# Side-chain swaps in a minibinder for a BrnT family toxin

The surface this binder covers is a stretch of beta strands and neighbouring loops on a BrnT family toxin from a Hyphomicrobiales bacterium, along with the toxin's N-terminal tail. The binder has 72 residues and meets it mainly through its second and third helices. Structures and outcomes alike are computed, so even the plausible binding effects are only predictions.

Target: MMPKPRQAYTLVEEAGFAEFEWHEAKRSRNWNVHQLDFEDVKDIFLRPHVCAPSIRGKEQRWSAVGLLDGVEVTVIFTMRGERCRLISARRARHDERRTYHEAVRHRSTEGKN

Starting binder: MEKEIKEVLEKLKKLFEKEKSKAFRYLLQVLINETEFIIKNIKYYSKEEQKEHLELFEFYYDDIEEDIKESQ

The predicted pose of the binder on its target:
Amino acid sequence: MMPKPRQAYTLVEEAGFAEFEWHEAKRSRNWNVHQLDFEDVKDIFLRPHVCAPSIRGKEQRWSAVGLLDGVEVTVIFTMRGERCRLISARRARHDERRTYHEAVRHRSTEGKN
Amino acid sequence: MEKEIKEVLEKLKKLFEKEKSKAFRYLLQVLINETEFIIKNIKYYSKEEQKEHLELFEFYYDDIEEDIKESQ
């Protein structure tokens, strides 16, 4: 088998979202199922994280992987104008954690030379 | 589908160049990188996969462009 492409993720230092929003019912469900509160999760966007489009959505969806209190989390979000709407958040999977750390380890364009 | 995907890439770059919103530039940069990745690796994707990516990129482009116009 020749080289297989990995899903491309883009390293982002900071998102710049003006505001965050969510349905409170989804926030409660996410806490009950994943023990991750959307109010805390939004902070991953203020620090280095990786992002890619979500392939499966009929609505514009994005997947981000970042660090929250030492734990790698995967966040699904969409946009409402410039507002970031959080849809779900969960612990990152093995391959997502690897992708995140590889990207953060090589962040900074200094590695080009 | 490579030509059509490249055309979407050029549209994304034009929108990125003129867009001032950090949030929209963030999303456009992610799409540009993903589109460039698919083009660079096009031979590893079936024709069906290429079509799916093209449709996805066109959908995202149209949706972002619409959001930008509504924000002006």

Each design is made from the template, the best binder so far, and compared with it. Swapped residues belong to the binder, and the residues they touch belong to the target.

1. True or false: would Ser21Lys with Phe37Asp boost affinity? Ser21, in a loop, grazes the target's Glu82, while Phe37 in helix 2 rests on Pro5, Arg6 and Ala8. False; predicted affinity stays level. Lys21 forms a salt bridge with Glu82, but Asp37 reaches only Ala8, so a gain and a loss may cancel.

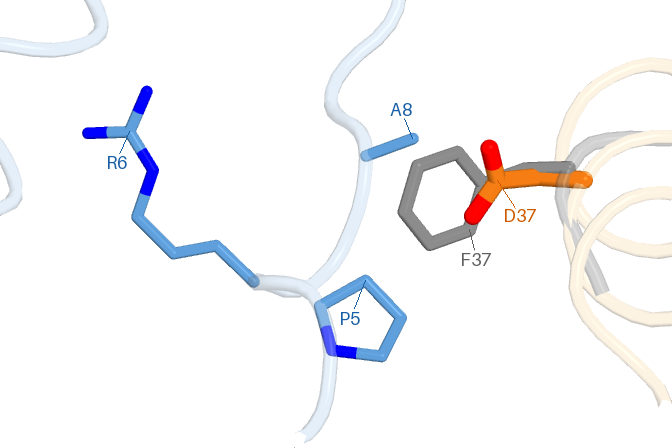
Phe37Asp beside the target's Pro5, Arg6 and Ala8, with the old side chain gray, the new one orange and target residues blue. In every panel, a dashed line is a polar contact in that particular model; a bond that most other predictions lack is treated as absent in the text.

2. Where does Tyr26Phe with Asp67Ser land relative to the template? Tyr26 in helix 2 lies against Val12, Ala15, Phe17, His49 and Cys51, hydrogen-bonding to His49; Asp67 in helix 3 brushes Gln60, Met79 and Gly81. Below it, by prediction. No reliable bound structure emerges. Losing the tyrosine hydroxyl is a plausible cause, though Ser67 may contribute.

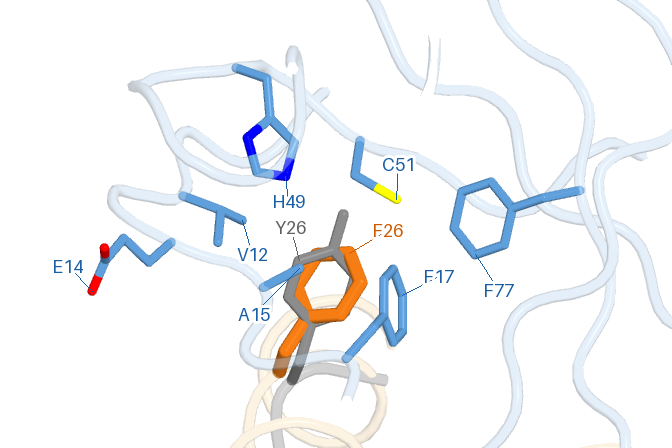
Tyr26Phe among the target's Val12, Phe17, His49 and Cys51.

3. Imagine the template with Ala23Tyr and Tyr26Ile: how would affinity compare? Ala23 in helix 2 touches the target's Phe17, which Tyr26 also contacts. Expected affinity is far lower, and the binder's placement is uncertain. Tyrosine may crowd position 23, while isoleucine lacks both ring and hydroxyl at 26.

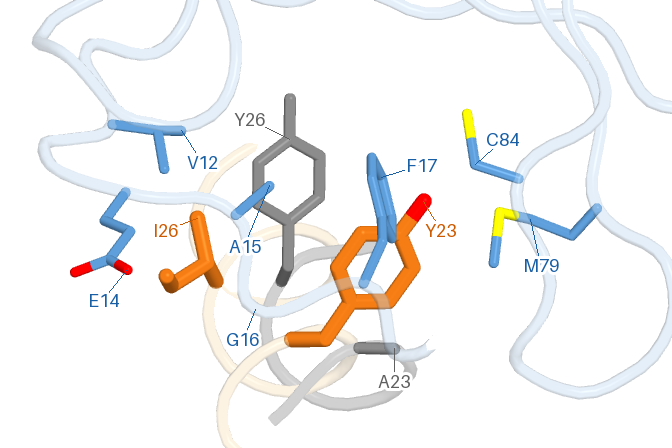
Tyr26Ile and Ala23Tyr, laid onto the template's pose, near the target's Val12, Phe17 and Met79.

4. What does Tyr60His do to binding? Tyr60 in helix 3 sits on Pro53, Gln60 and Trp62 and hydrogen-bonds to the backbone of Ser54 and Arg61. It leaves predicted binding about unchanged. Histidine keeps all these contacts, so a smaller polar ring seems an adequate substitute.

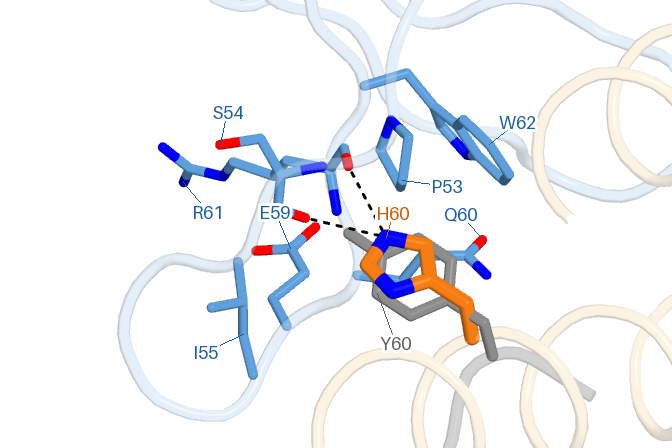
Tyr60His with the target's Pro53, Ser54, Gln60, Arg61 and Trp62.

5. True or false: would Phe37Ile with Tyr60Phe raise affinity? Phe37 covers the target's tail, and Tyr60 combines ring packing with backbone hydrogen bonds. True, predicted affinity goes up, and this becomes the template. Ile37 touches only Ala8, which the binder's Glu34 now also reaches. Phe60 gives up the hydrogen bonds but packs against Pro53, Gln60, Arg61 and Trp62. Nonpolar packing may suffice there, though neither swap can be credited alone.

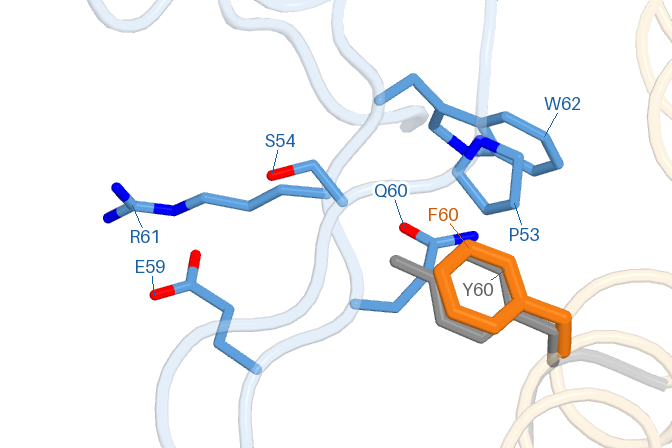
Tyr60Phe against the target's Pro53, Gln60, Arg61 and Trp62.

6. Where does Ala23Leu land against the new template? Ala23 touches just Phe17. Below it in predicted affinity. Leucine additionally reaches Met79 and Glu82, but a hydrogen bond from the binder's Ser21 to Glu82 disappears. The extra bulk probably disturbs a close fit.

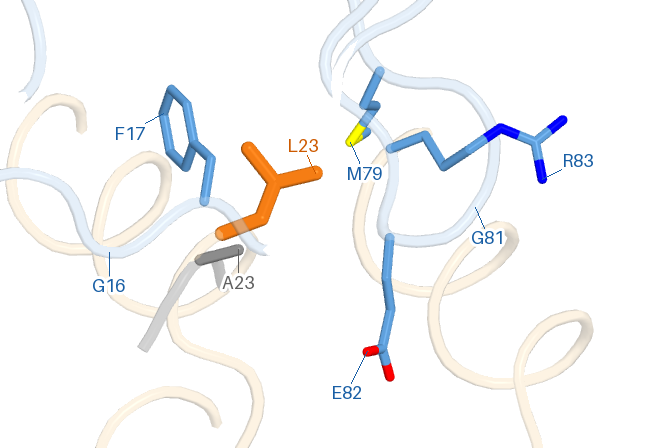
Ala23Leu near the target's Phe17, Met79 and Glu82.

7. Suppose the template carries Glu49Lys and Phe60Asp: how would affinity compare? Glu49 in helix 3 forms a salt bridge with the target's Lys4, and Phe60 lies on the patch around Pro53 and Trp62. Predicted affinity is much lower, with no dependable bound structure. Lys49 would face a like charge and Asp60 would put a charge against nonpolar rings; either could be costly.

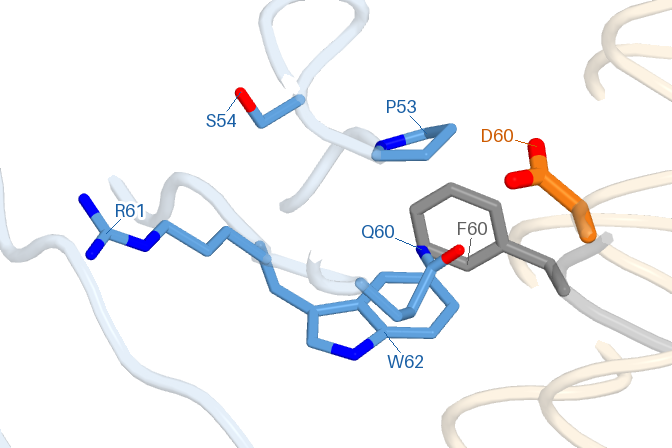
Phe60Asp beside the target's Pro53, Gln60 and Trp62.

8. How does Ala23Pro affect binding? Ala23 sits near the start of helix 2, against Phe17. Modelled binding is essentially unchanged. Proline touches Gly16 and Phe17, and the binder's Tyr26 and Leu27 now reach Phe77. It probably fits because it is compact and helices tolerate it in their first turn.

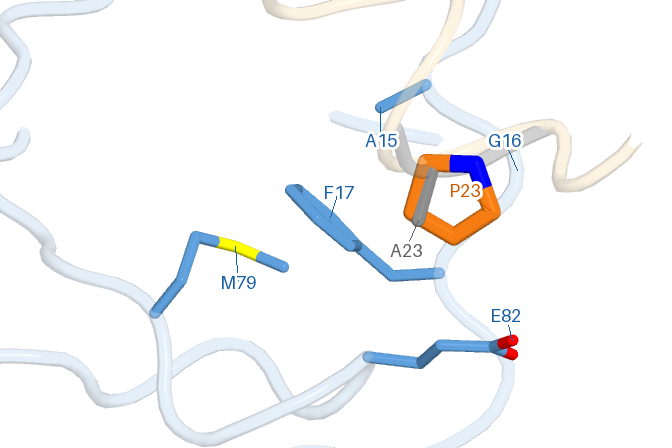
Ala23Pro next to the target's Gly16 and Phe17.

9. True or false: would Ile37Val with Tyr44Phe strengthen binding? These helix 2 residues touch the target's tail at Ala8 and Met2, respectively. False; predicted affinity goes down. Val37 still touches Ala8, and Phe44 meets both Met2 and Pro5, so the contacts do not explain the drop.

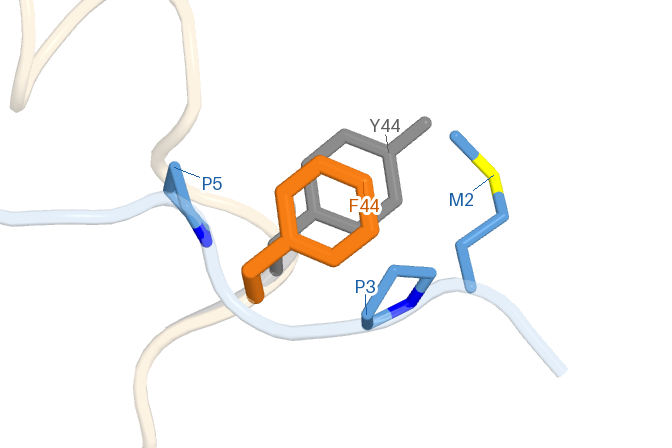
Tyr44Phe by the target's Met2, Pro3 and Pro5.

10. Where does Tyr26Trp land? Tyr26 occupies the site lined by Val12, Ala15, Phe17 and Cys51, bonded to His49. Far below the template, by prediction, with no trustworthy placement. Tryptophan is bulkier and lacks the hydroxyl. Since designs with phenylalanine and isoleucine also fall, the site probably needs tyrosine's particular shape and hydrogen bond.

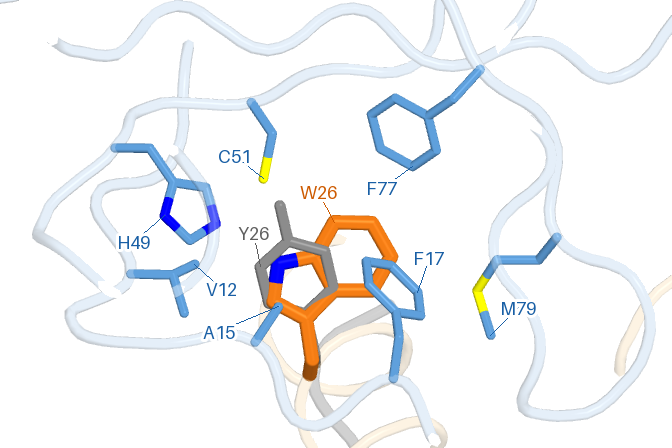
Tyr26Trp among the target's Val12, Phe17, His49, Cys51 and Phe77.

11. Imagine changing only Phe59Asn: how would affinity compare? Phe59 in helix 3 leans on the target's Ile55, Glu59 and Gln60. Predicted affinity is higher, and this becomes the template. Asn59 just skims Gln60, while the binder's Leu27 gains Phe77 and its Asp67 hydrogen-bonds to the Gly81 backbone. Removing a large ring from a mostly polar loop may let the binder settle better elsewhere.

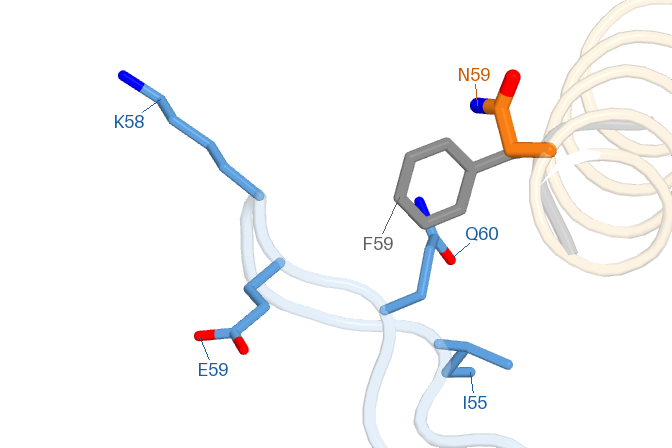
Phe59Asn near the target's Ile55, Lys58, Glu59 and Gln60.

12. What does Glu70Asp do to binding? Glu70, at the end of helix 3, lightly touches Gly81. It impairs predicted binding. Asp70 has no lasting target contact, and the binder's Phe60 loses Pro53 and Gln60, though small contacts appear elsewhere. Glutamate's extra reach may help seat the helix.

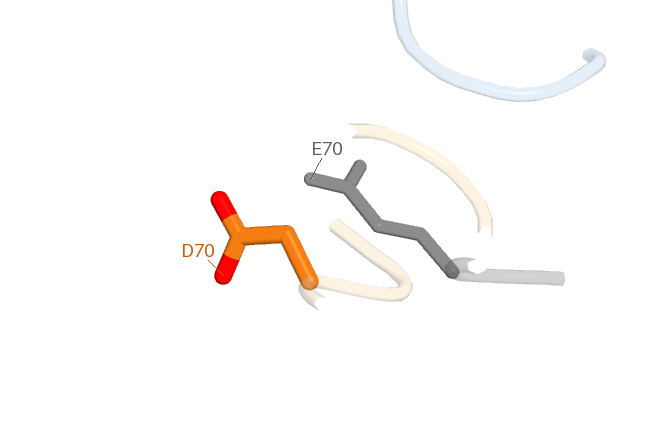
Glu70Asp, with the old binder laid onto the new pose and no target residue close enough to draw.

13. True or false: would Ser21Lys alone boost affinity? In this template, Ser21 hydrogen-bonds to the target's Glu82. True, predicted affinity rises, and the swap is carried forward. Lysine lies along Glu82 and forms a salt bridge, likely a better match for that acid. This suggests that Asp37 masked a benefit in the first design, although the template has since changed.

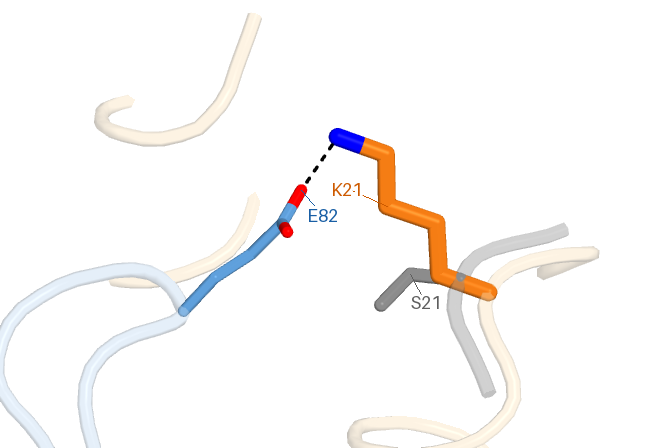
Ser21Lys with the target's Glu82.

14. Where does Lys22Glu with Ile64Asn land? Lys22 in helix 2 makes a salt bridge with Glu14 and touches Gly16; Ile64 in helix 3 rests on Trp62. Far below the template in predicted affinity. Glu22 keeps only Gly16, Asn64 makes no stable contact, and the binder's Lys21 loses its salt bridge too. Charge repulsion and lost nonpolar packing could both contribute.

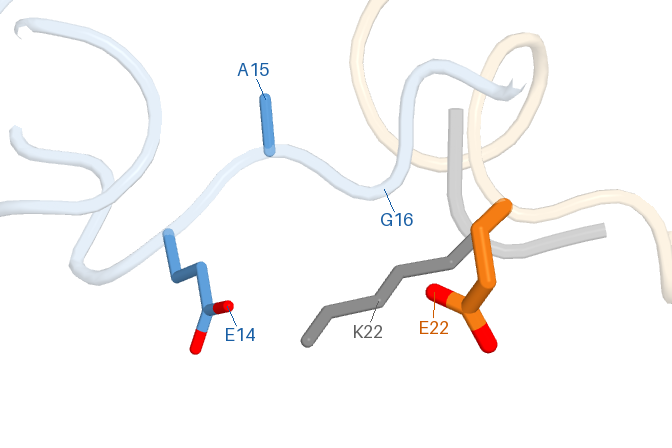
Lys22Glu near the target's Glu14, Ala15 and Gly16.

15. Picture the template with Val30Asp and Asn41Ser: how would affinity compare? In helix 2, Val30 nestles against Thr10, Cys51, Ala52 and Trp62, and Asn41 touches Pro5. Expected affinity is far lower, and the complex cannot be modelled with confidence. Burying a charge at position 30 is the likelier cause, but Ser41 is not tested separately.

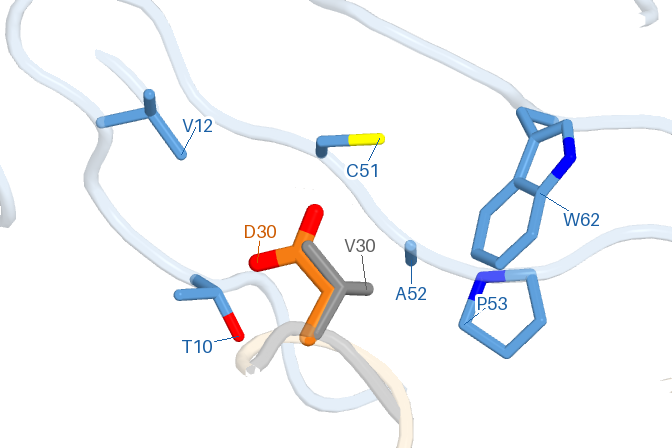
Val30Asp, laid onto the template's pose, among the target's Thr10, Cys51, Ala52 and Trp62.

16. What effect does Asp67Asn have? Asp67 touches Met79 and Gly81 and hydrogen-bonds to the Gly81 backbone. It enhances predicted binding and joins the template. Asparagine keeps those contacts, while the binder's Asn33, Glu49 and Leu56 add packing on Thr10, Lys4 and Pro53, respectively. A neutral amide may be easier to bury beside methionine while retaining the bond.

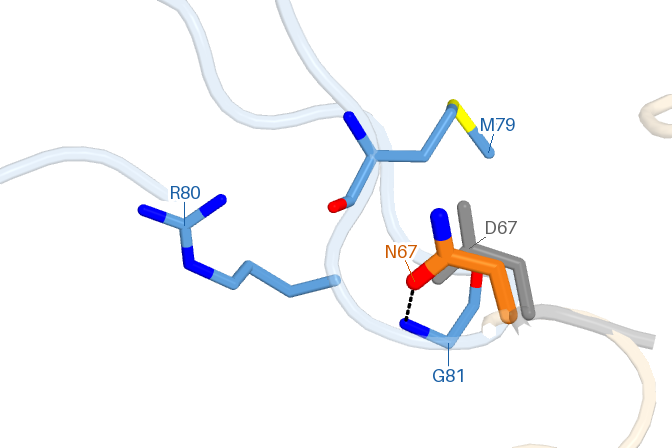
Asp67Asn against the target's Met79, Arg80 and Gly81.

17. True or false: would His53Tyr with Asp63Gln improve affinity? In helix 3, His53 has no regular target contact and Asp63 touches Gln60. False; predicted affinity stays level. Tyr53 remains out of contact, while Gln63 hydrogen-bonds to Trp62, Thr78 and the Gln60 backbone. These bonds may merely replace bonds to water.

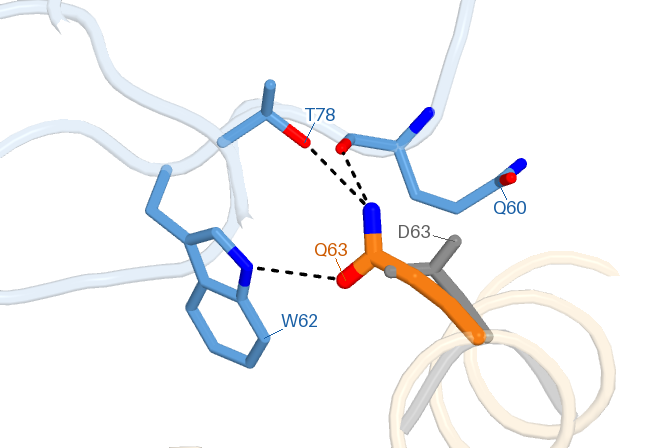
Asp63Gln with the target's Gln60, Trp62 and Thr78.

18. Where does Leu56Asn land? Leu56 in helix 3 lies on Pro53 and Ile55. On par with the template, by prediction. Asparagine keeps Ile55 but loses Pro53, suggesting that this contact contributes little.

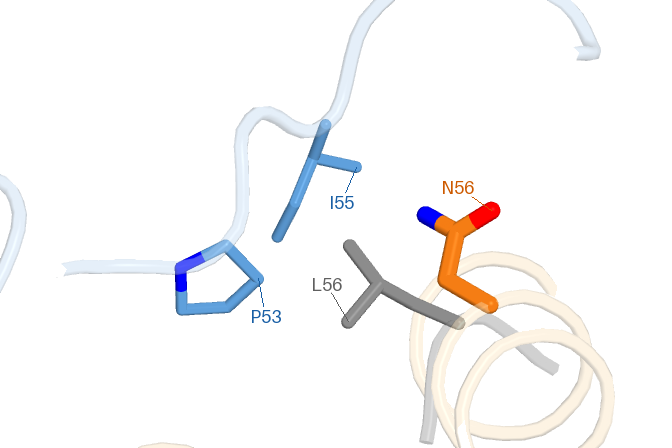
Leu56Asn beside the target's Pro53 and Ile55.

The best binder is design 16, carrying Ser21Lys, Phe37Ile, Phe59Asn, Tyr60Phe and Asp67Asn. It is predicted to bind far better than the starting binder, with a confidently modelled interface.

Final binder: MEKEIKEVLEKLKKLFEKEKKKAFRYLLQVLINETEIIIKNIKYYSKEEQKEHLELFENFYDDIEENIKESQ

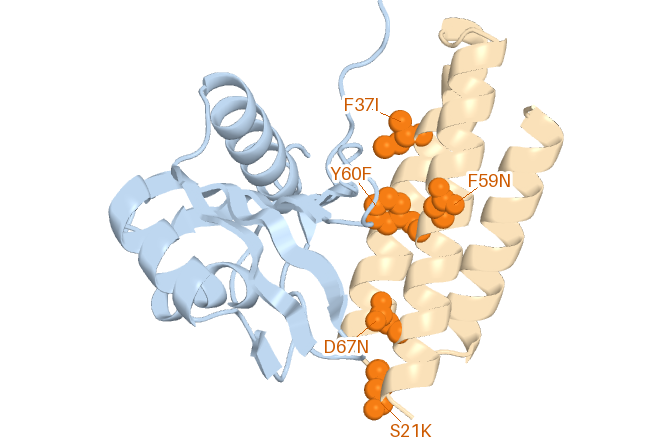
The final complex, with the target pale blue, the binder pale orange and side chains that differ from the start as orange spheres.

What does this target want from a binder? The predictions favor a nonpolar centre: Leu27, Val30, Leu31 and Ile64, with a ring at position 60, gathered around the target's Trp62 and neighbouring strands. Beside it, they favor Tyr26 bonded to the target's His49 and a compact residue at 23.

Around the rim, they favor Lys21, Lys22 and Glu49 facing the target's Glu82, Glu14 and Lys4. They also favor asparagine at 59 and 67, glutamate at 70, and keeping Ile37 and Tyr44 on the target's tail. Binder positions 53, 56 and 63 appear tolerant.

Avoid replacing Tyr26 or adding bulk at 23. Charges in the nonpolar centre and reversed salt bridges also look unfavorable, though that evidence comes from paired swaps. Extra contacts alone do not ensure better predicted binding.